The target is the bacterial ribosome-associated translation inhibitor RaiA.

Target sequence: MIEAITITGIKYDLDDTTKKYVTKKIGRLDRYLPKHARKSVTADVRLKEVNKDHGNKYEAEVVLTVPGGVVEASDSTVNMLAAVDIVEMKLMTQLRKYKQATMPHVGSRGVLSRFKRSYARES

Starting nanobody binder, numbered sequentially along the chain: QVQLVESGGGLVQAGGSLRLSCAASGFTISTKNMGWYRQAPGKEREFVAAIGWLSGSTYYADSVKGRFTISRDNAKNTVYLQMNSLKPEDTAVYYCAVSDGVTLTNPAFVDYWGQGTQVTVSS

Structure prediction before any mutation:
């Protein structure tokens, strides 16, 4: 579980039910990290009420700080917990990319090379 | 078609300044992690600076921290590197880089590279 999670409400009243939901959903994202990154990962979660007189009233923004950089996602919808779910899925995809690119070769030359072959664009 | 075109390189005396630009086409930078790498002759391409799209967080190699500033202008679809207090050790080809999702501290994260611009710092 990611232990260093900061949750901030911005023009949004942050209650305990929402804090528990975010902590559980975002906190489990360390399972997609390589072992060496799991102890140092931090999460900054910002929950915003936006466009309250129009659709997509709630925005979730999450920044994960990992060794060597950040992994970031945001989305908005009519339901805050649904926005958190969408952001969690986006982060999971990005963390899988991070893990594939940063895993050491363990007797294997193929994992990173196969990843680069799939994305091999040097322009 | 995705393209990154660097400009602003050249010859400068030590202690001088240059501003590099990276104009992106075929995609919008507003949701992409952007960065700068450099490669001196006979050396591996190394990380210089990166900027996240959501948080605006910036990251620098220790060798350039305090002297270089990365910035973005989403309206112009352009990323900048302001280089101050230049040293002969900064002599290299500078490459713009883009990644979907992960901030660019490892070249394996890069989805597309620019063609590079030469920076030469004379003593």
């Amino acid at each position: 579980m990611i232990e260093a999670i900061t949750i901030t409400g911005i023009k949004y009243d942050l209650d305990d039910t929402t804090k528990k939901y975010v902590t559980k959903k975002i906190g489990r994202l360390d399972r997609y990290l390589p072992k060496h990154a799991r102890k140092s990962v931090t999460a900054d979660v910002r929950l915003k009420e936006v466009n309250k007189d129009h659709g997509n009233k709630y925005e979730a923004e999450v920044v994960l700080t990992v060794p060597g950089g950040v992994v970031e996602a945001s989305d908005s919808t009519v339901n805050m917990l649904a926005a958190v779910d969408i952001v969690e899925m986006k982060l999971m995809t990005q963390l899988r990319k991070y893990k594939q690119a940063t895993m050491p070769h363990v007797g294997s030359r193929g994992v990173l090379s196969r990843f680069k072959r799939s994305y091999a664009r040097e322009s | 078609q995705v393209q990154l075109v660097e400009s602003g390189g050249g010859l400068v005396q030590a202690g001088g300044s240059l501003r590099l630009s990276c104009a992106a086409s075929g995609f919008t930078i507003s949701t992409k992690n952007m960065g700068w790498y450099r490669q001196a002759p006979g050396k591996e391409r190394e990380f210089v600076a990166a900027i996240g799209w959501l948080s605006g967080s910036t990251y620098y190699a220790d060798s350039v921290k305090g002297r270089f500033t990365i910035s973005r202008d989403n309206a112009k679809n352009t990323v900048y590197l302001q280089m101050n207090s230049l040293k002969p050790e900064d002599t290299a080809v500078y490459y713009c880089a883009v990644s979907d999702g992960v901030t660019l501290t490892n070249p394996a994260f890069v989805d597309y590279w620019g063609q590079g611009t030469q920076v030469t710092v004379s003593s």

All structures and binding effects described here are computational predictions, with no experimental measurement behind them.

Trial 1 applies Gly52→Ser + Tyr112→Ala to the binder. Gly52, in the CDR2 loop, only grazes target Glu72, and Tyr112, in CDR3, has no lasting target contact. The variant is far superior to the start by the score and becomes the running best. Ser52 hydrogen-bonds to target Glu72, and the pose shifts, costing binder Trp53 its backbone hydrogen bond to that residue and binder Tyr59 and Thr103 their packing against target Val70. A small hydroxyl donor beside a carboxylate is a plausible source of the gain, although the two edits are not tested separately here.

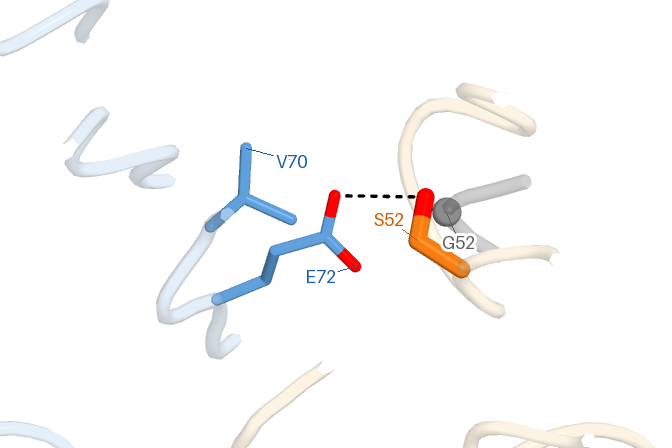
Gly52→Ser near target Val70 and Glu72, with the old residue in gray, the new side chain in orange and target residues in blue. These views use one predicted model apiece and draw its polar contacts as dashes; some don't hold up in repeat predictions, and the text doesn't count them.

Trial 2 tests Ser55→Ala + Leu104→Tyr. Ser55, in CDR2, hydrogen-bonds to target Glu72 through both backbone and side chain, while Leu104, in CDR3, has no stable partner. The predicted effect is negative, and the edits are dropped. Ala55 keeps only the backbone bond, and Tyr104 packs against target Tyr98. Binder Trp53 regains its bond to target Glu72 but leaves Ala73, and binder Tyr59 returns to target Val70. The lost hydroxyl at position 55 may outweigh these additions.

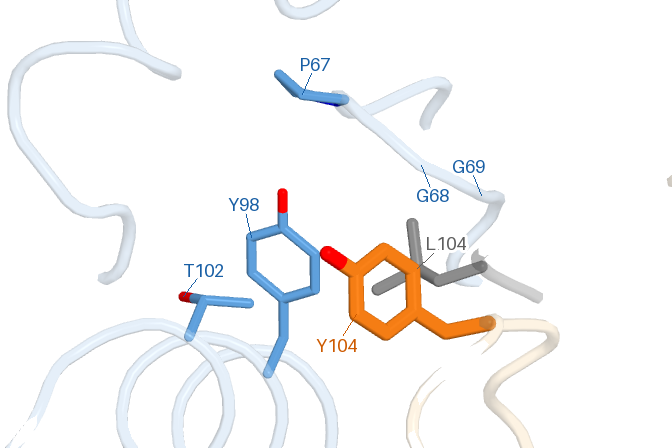
Leu104→Tyr with target Pro67, Gly68, Gly69, Tyr98 and Thr102.

Trial 3 makes two CDR3 edits, Ala108→Glu + Asp111→Arg. Ala108 brushes target Ala101 and Arg114, and Asp111 forms a salt bridge with target Lys97. The pair is expected to hurt greatly. No reliable pose is obtained, so the new contacts are unknown. Arginine would replace attraction to the lysine with repulsion, though a larger, charged residue at 108 may also contribute.

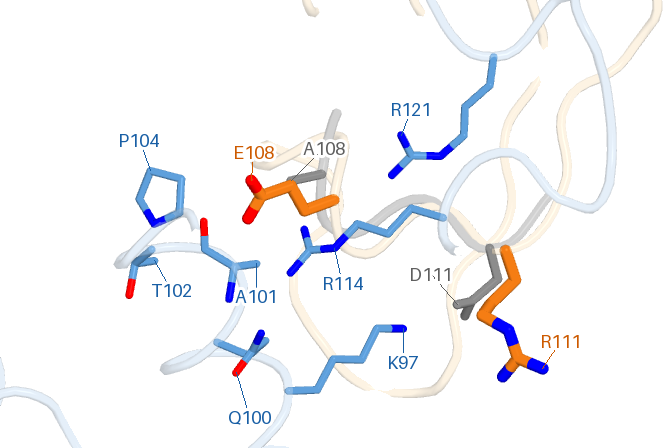
Ala108→Glu + Asp111→Arg overlaid on the earlier pose, near target Lys97, Ala101, Arg114 and Arg121.

In trial 4, Leu104→Val + Asp111→Glu shortens a side chain with no regular contact and lengthens the one paired with target Lys97. The predicted effect is neutral, and the running best stands. Val104 remains unengaged, and Glu111 preserves the salt bridge, suggesting that charge matters more than exact length at 111.

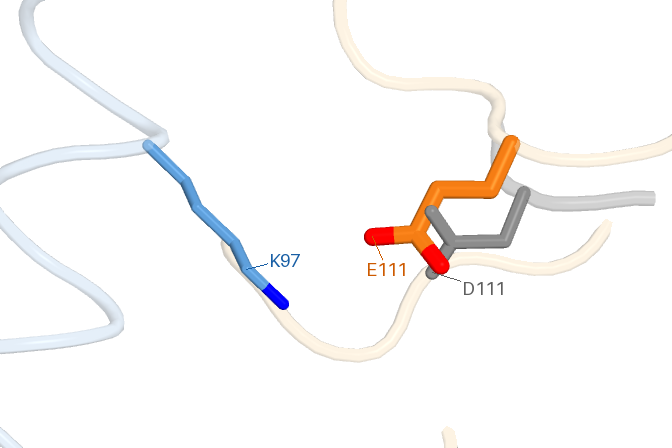
Asp111→Glu beside target Lys97.

Trial 5 introduces Ser55→Arg + Asn106→Ser. Ser55 has its two hydrogen bonds to target Glu72, and Asn106, in CDR3, lightly touches target Ala101. This design is superior by the score, and both edits are carried forward. In a shifted pose, Arg55 keeps the backbone bond, forms salt bridges with target Asp44 and Glu61, and packs against target Arg46 and Val63. Binder Trp53 recovers its backbone bond to target Glu72, while Ser106 makes no lasting contact. Reaching two carboxylates on the target's strands probably outweighs the nearby positive charge of Arg46, but a contribution from Ser106 cannot be excluded.

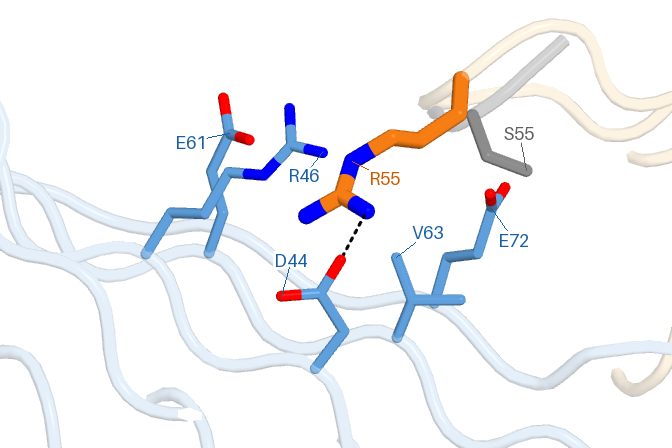
Ser55→Arg among target Asp44, Arg46, Glu61, Val63 and Glu72.

Trial 6 combines Arg55→Asn + Asp100→Gln. Arg55 holds the two salt bridges, and the backbone of Asp100, in CDR3, hydrogen-bonds to target Lys97. By the score, the result is far inferior to the running best. The binder cannot be placed with confidence. Asparagine is short and neutral and cannot replace the salt bridges, which may explain part of the decline.

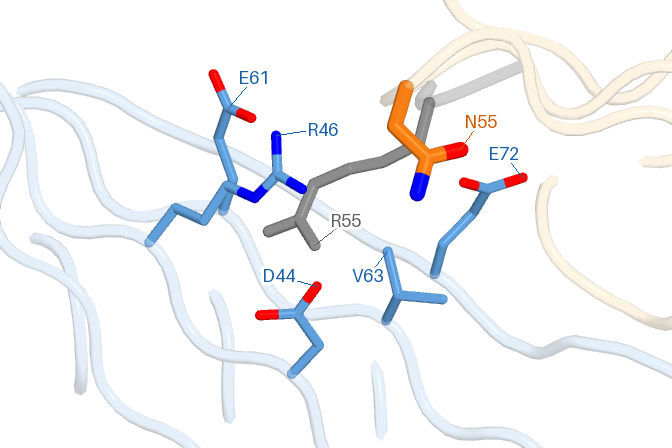
Arg55→Asn with target Asp44, Arg46, Glu61, Val63 and Glu72.

The edits in trial 7 are Leu54→Phe + Ala108→Val. Leu54, in CDR2, rests against target Glu61, Glu72 and Ser74 and makes a backbone hydrogen bond to Glu72; Ala108 just reaches target Ala101. The predicted effect is strongly negative, and no dependable pose emerges. Both edits add bulk, so crowding at either site is a possible cause.

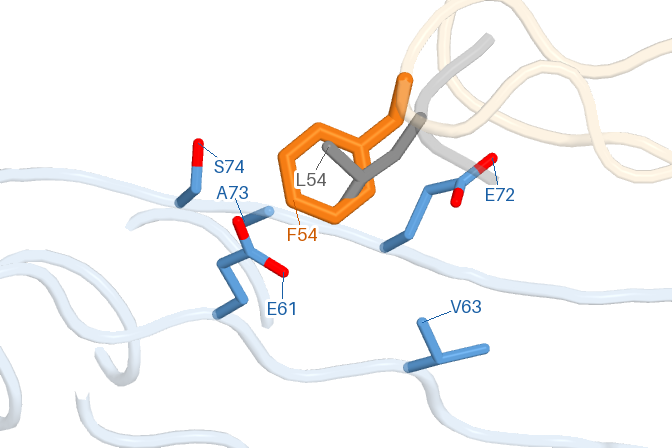
Leu54→Phe beside target Glu61, Val63, Glu72, Ala73 and Ser74.

Trial 8 applies Ser99→Gly + Ala112→Tyr, the latter restoring the starting residue. Neither Ser99 nor Ala112, both in CDR3, has a persistent target contact in the running best. The edits are expected to help, and the variant becomes the new running best. Gly99 and Tyr112 also lack persistent contacts, so the interface does not explain the gain; an effect on loop shape is possible. The return of tyrosine is consistent with Ser52 being the useful edit in trial 1.

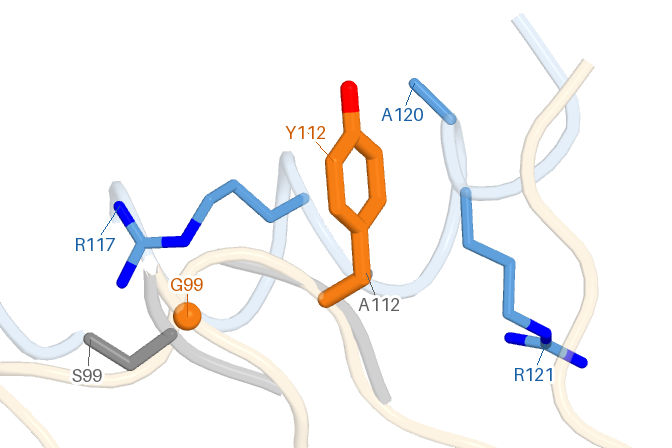
Ser99→Gly + Ala112→Tyr near target Arg117, Ala120 and Arg121, with the earlier binder overlaid on the variant's pose.

Trial 9 examines Ser52→Leu + Ala108→Asp. Ser52 donates a hydrogen bond to target Glu72, and Ala108 has marginal contact with target Ala101. The variant is far inferior by the score and has no trustworthy pose. Leucine removes the hydroxyl and adds nonpolar bulk beside a carboxylate, a likely penalty that cannot be separated from the new charge at 108.

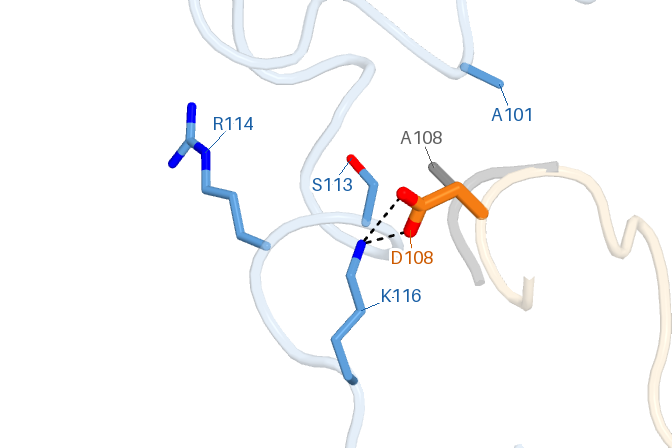
Ala108→Asp with target Ala101, Ser113, Arg114 and Lys116.

In trial 10 the binder receives Arg55→Ser + Thr105→Gly. Arg55 bridges target Asp44 and Glu61, while Thr105, in CDR3, packs against target Gly68 and hydrogen-bonds to its backbone. A large negative effect is predicted, with the binder's placement left uncertain. Earlier designs dock with serine at 55, so the cause may be the simultaneous loss of side-chain contacts in both loops.

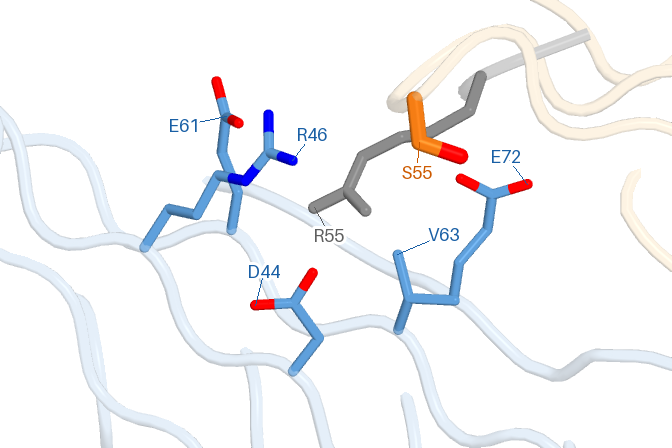
Arg55→Ser near target Asp44, Arg46, Glu61, Val63 and Glu72.

Trial 11 pairs two CDR2 edits, Leu54→Phe + Tyr59→Pro. Leu54 lies against target Glu61, Glu72 and Ser74, and Tyr59 against target Gly69. Together the edits are expected to hurt severely. Again no reliable complex is modelled. Phenylalanine is shared with trial 7 and may fit poorly at 54, but it is never tested alone, and proline could distort the binder's backbone at 59.

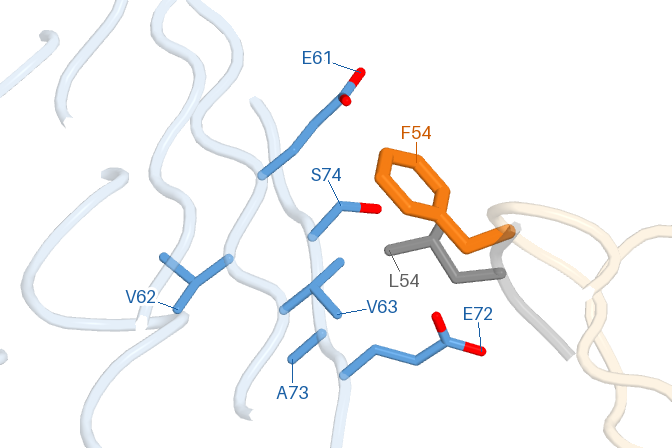
Leu54→Phe with target Glu61, Val62, Val63, Glu72, Ala73 and Ser74.

Trial 12 tests Ser52→Arg + Gly101→Tyr. Ser52 bonds to target Glu72, and Gly101, in CDR3, skims target Val70, Val71 and Gln94. The predicted effect is large and negative, and the pose is unresolved. Although arginine could in principle pair with the glutamate, there may be too little room for a large side chain at one or both positions.

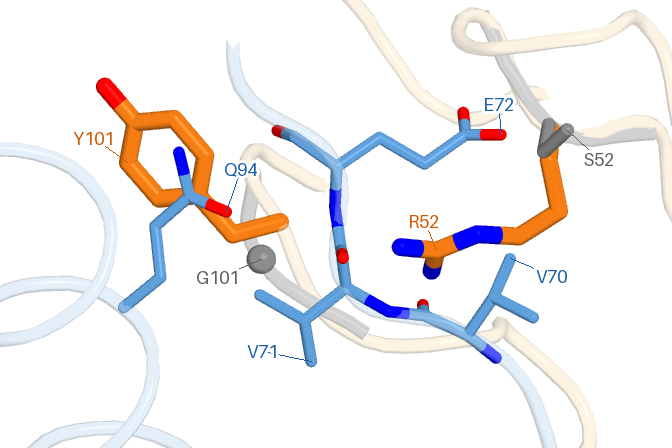
Ser52→Arg + Gly101→Tyr overlaid on the earlier pose, with target Val70, Val71, Glu72 and Gln94.

Trial 13 makes the edits Leu54→Ala + Tyr112→Arg. Leu54 covers target Glu61, Glu72 and Ser74, whereas Tyr112 has no regular partner. The design is far inferior by the score. Ala54 retains only packing against target Glu72, and Arg112 finds no stable contact. As the pose shifts, binder Ser52 and Arg55 lose their hydrogen bonds to target Glu72, and CDR3 trades packing at target Gly68 for contacts with Gly69 and Gln94. Leucine may be the size that seats CDR2 on the strands, with alanine too small and phenylalanine possibly too large.

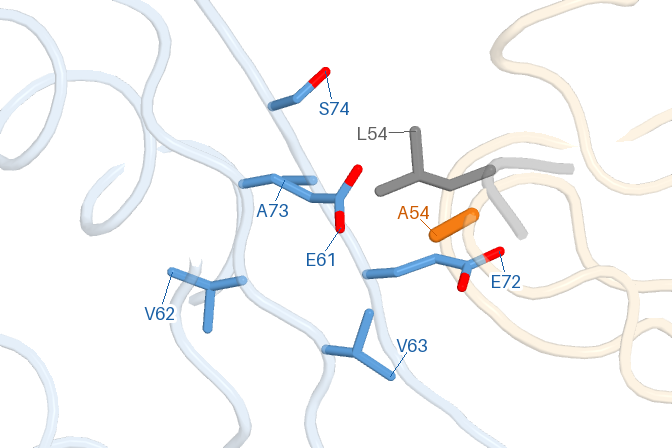
Leu54→Ala beside target Glu61, Val62, Val63, Glu72, Ala73 and Ser74.

Trial 14 turns to Arg55→Lys + Tyr59→Ala. Arg55 pairs with target Asp44 and Glu61, and Tyr59 touches target Gly69. These edits are expected to hurt. In a shifted pose, Lys55 keeps the salt bridge to target Glu61 and the backbone bond to Glu72, and packs against Val63 and Glu72. It misses target Asp44 while staying near the like charge of Arg46, and Ala59 makes no lasting contact. Lysine's single amino group seems only a partial substitute for arginine's broad guanidinium, though the missing tyrosine ring may also count.

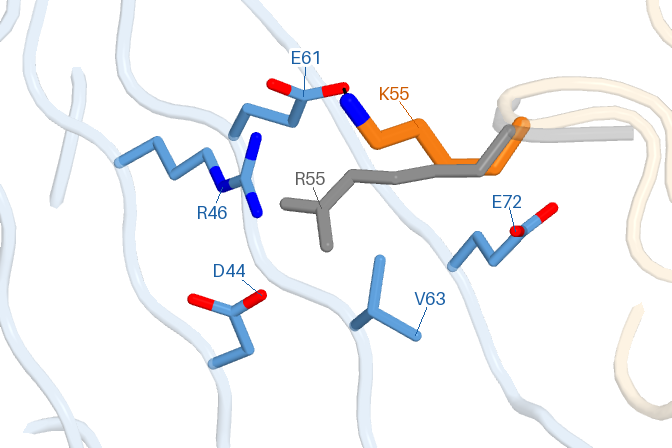
Arg55→Lys among target Asp44, Arg46, Glu61, Val63 and Glu72.

In trial 15, Arg55→Gly + Asp100→Gly replaces the residue bridging target Asp44 and Glu61 and the one whose backbone bonds to target Lys97. The predicted effect is strongly negative. Gly55 only grazes target Val63 and Glu72, and Gly100 scarcely reaches target Gln94. The binder shifts and gains contacts with target Val63, Glu72 and Gln94, but its Ser52 and Thr105 lose their hydrogen bonds and its Leu54 leaves target Ser74. Besides removing the salt bridges, the glycines may loosen both loops.

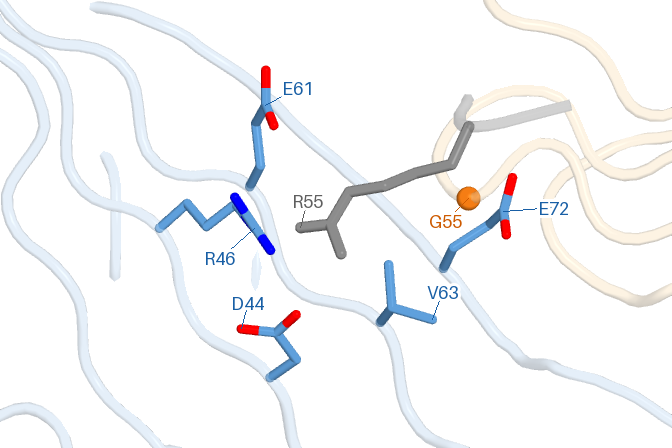
Arg55→Gly with target Asp44, Arg46, Glu61, Val63 and Glu72.

Trial 16 uses Arg55→Gly + Asp111→Phe, changing the partner of target Asp44 and Glu61 along with that of target Lys97. By the score, this variant is far inferior. Gly55 keeps just the backbone bond to target Glu72, and Phe111 packs against target Arg121. The pose moves: binder Asn33 replaces Ser52 in bonding to target Glu72, binder Leu54 slides from target Ser74 to Val63, and binder Val102 from target Tyr98 to Gln94. The new contacts apparently cannot compensate for losing salt bridges in both loops.

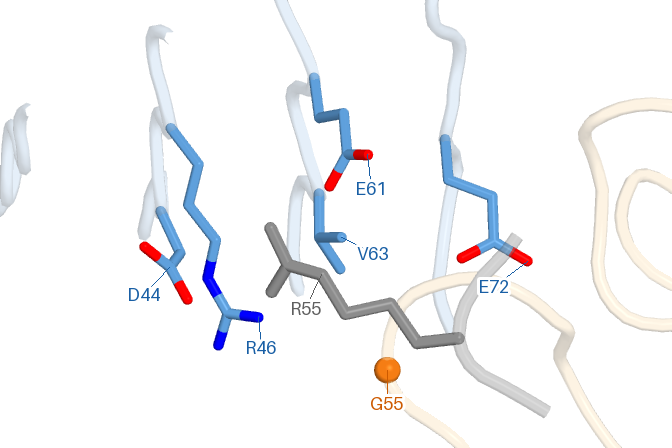
Arg55→Gly near target Asp44, Arg46, Glu61, Val63 and Glu72.

Trial 17 changes adjacent residues with Asp100→Thr + Gly101→Gln. Asp100 has its backbone bond to target Lys97, and Gly101 lightly touches target Val70, Val71 and Gln94. The combination is expected to hurt greatly. Thr100 makes only faint contact with target Gln94 and Lys97, Gln101 packs against that lysine, and binder Asp111 loses its salt bridge as the pose shifts. A side chain at 101 may displace the loop, which would also fit trial 12, although every variant that replaces Asp100 fares poorly too.

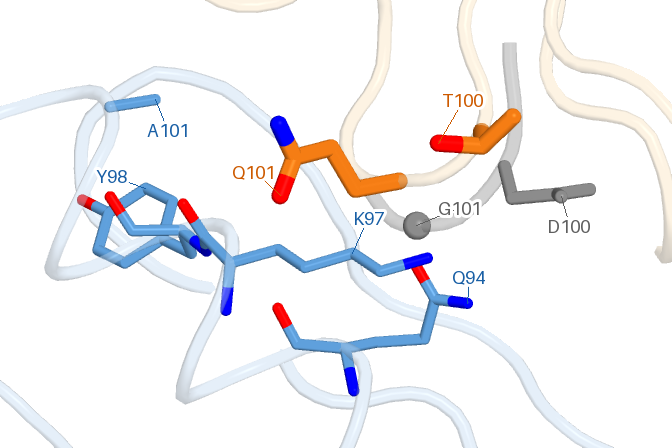
Asp100→Thr + Gly101→Gln with target Gln94, Lys97, Tyr98 and Ala101.

Trial 18 applies Ser52→Leu + Arg55→Ser. Ser52 hydrogen-bonds to target Glu72, and Arg55 pairs with target Asp44 and Glu61. The predicted effect is strongly negative, and no credible pose is found. Losing the hydroxyl at 52 and the charge at 55 together probably leaves CDR2 poorly matched to this acidic surface.

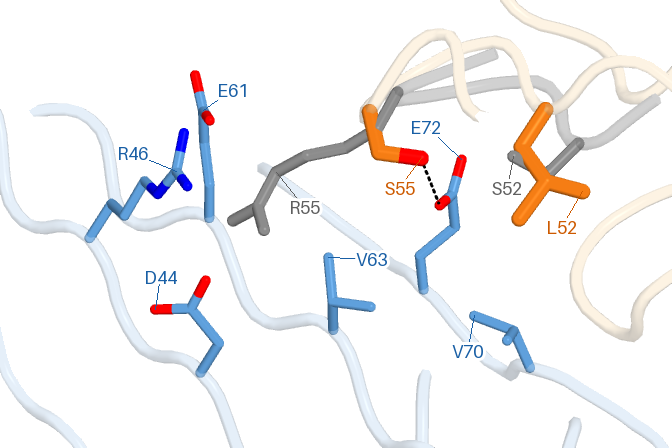
Ser52→Leu + Arg55→Ser with target Asp44, Arg46, Glu61, Val63, Val70 and Glu72.

The overall best is the design from trial 8, which carries Gly52→Ser + Ser55→Arg + Ser99→Gly + Asn106→Ser. It is far superior to the start by the score, and its interface is predicted with confidence.

Final sequence: QVQLVESGGGLVQAGGSLRLSCAASGFTISTKNMGWYRQAPGKEREFVAAISWLRGSTYYADSVKGRFTISRDNAKNTVYLQMNSLKPEDTAVYYCAVGDGVTLTSPAFVDYWGQGTQVTVSS

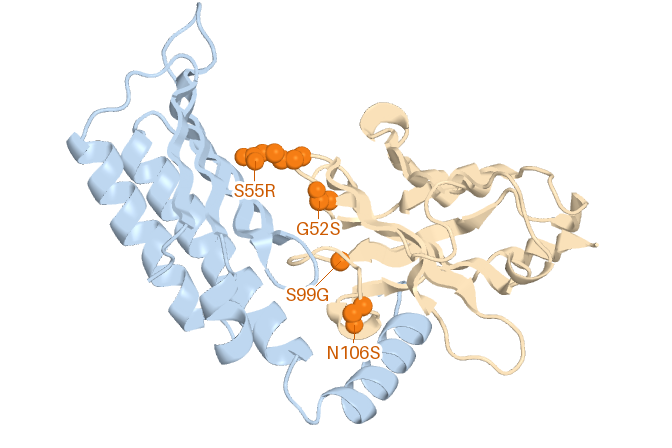
The whole final complex, with the target in pale blue, the binder in pale orange and side chains that differ from the start as orange spheres.

The predictions favor a binder whose CDR2 complements the acidic residues on RaiA's strands. That means a small hydrogen-bond donor, serine, at 52 for target Glu72, a medium-sized leucine at 54 against target Glu61, Glu72 and Ser74, and arginine at 55 to reach both target Asp44 and Glu61. The backbone of binder residues 53 to 55 also bonds to target Glu72, making it the center of this patch.

In CDR3, the predictions favor an acidic residue at 111, either aspartate or glutamate, for Lys97 on the target helix, along with retention of binder Asp100 and Gly101. Binder Thr103 and Thr105 hydrogen-bond to the backbone of target Val70 and Gly68, respectively, and binder Val102 and Phe109 supply nonpolar packing around target Tyr98. Positions 102, 103 and 109 are never edited, so their roles rest on the modelled structure alone, and binder Gly99, Ser106 and Tyr112 accompany gains without steady contacts of their own.

The predictions disfavor bulky residues at binder positions 52 and 101, a change of size at 54, anything larger than alanine at 108, and removal of the salt bridges at 55 or 111. Because every trial changes two residues, these preferences are inferences, best supported where several variants agree, as they do for arginine at 55.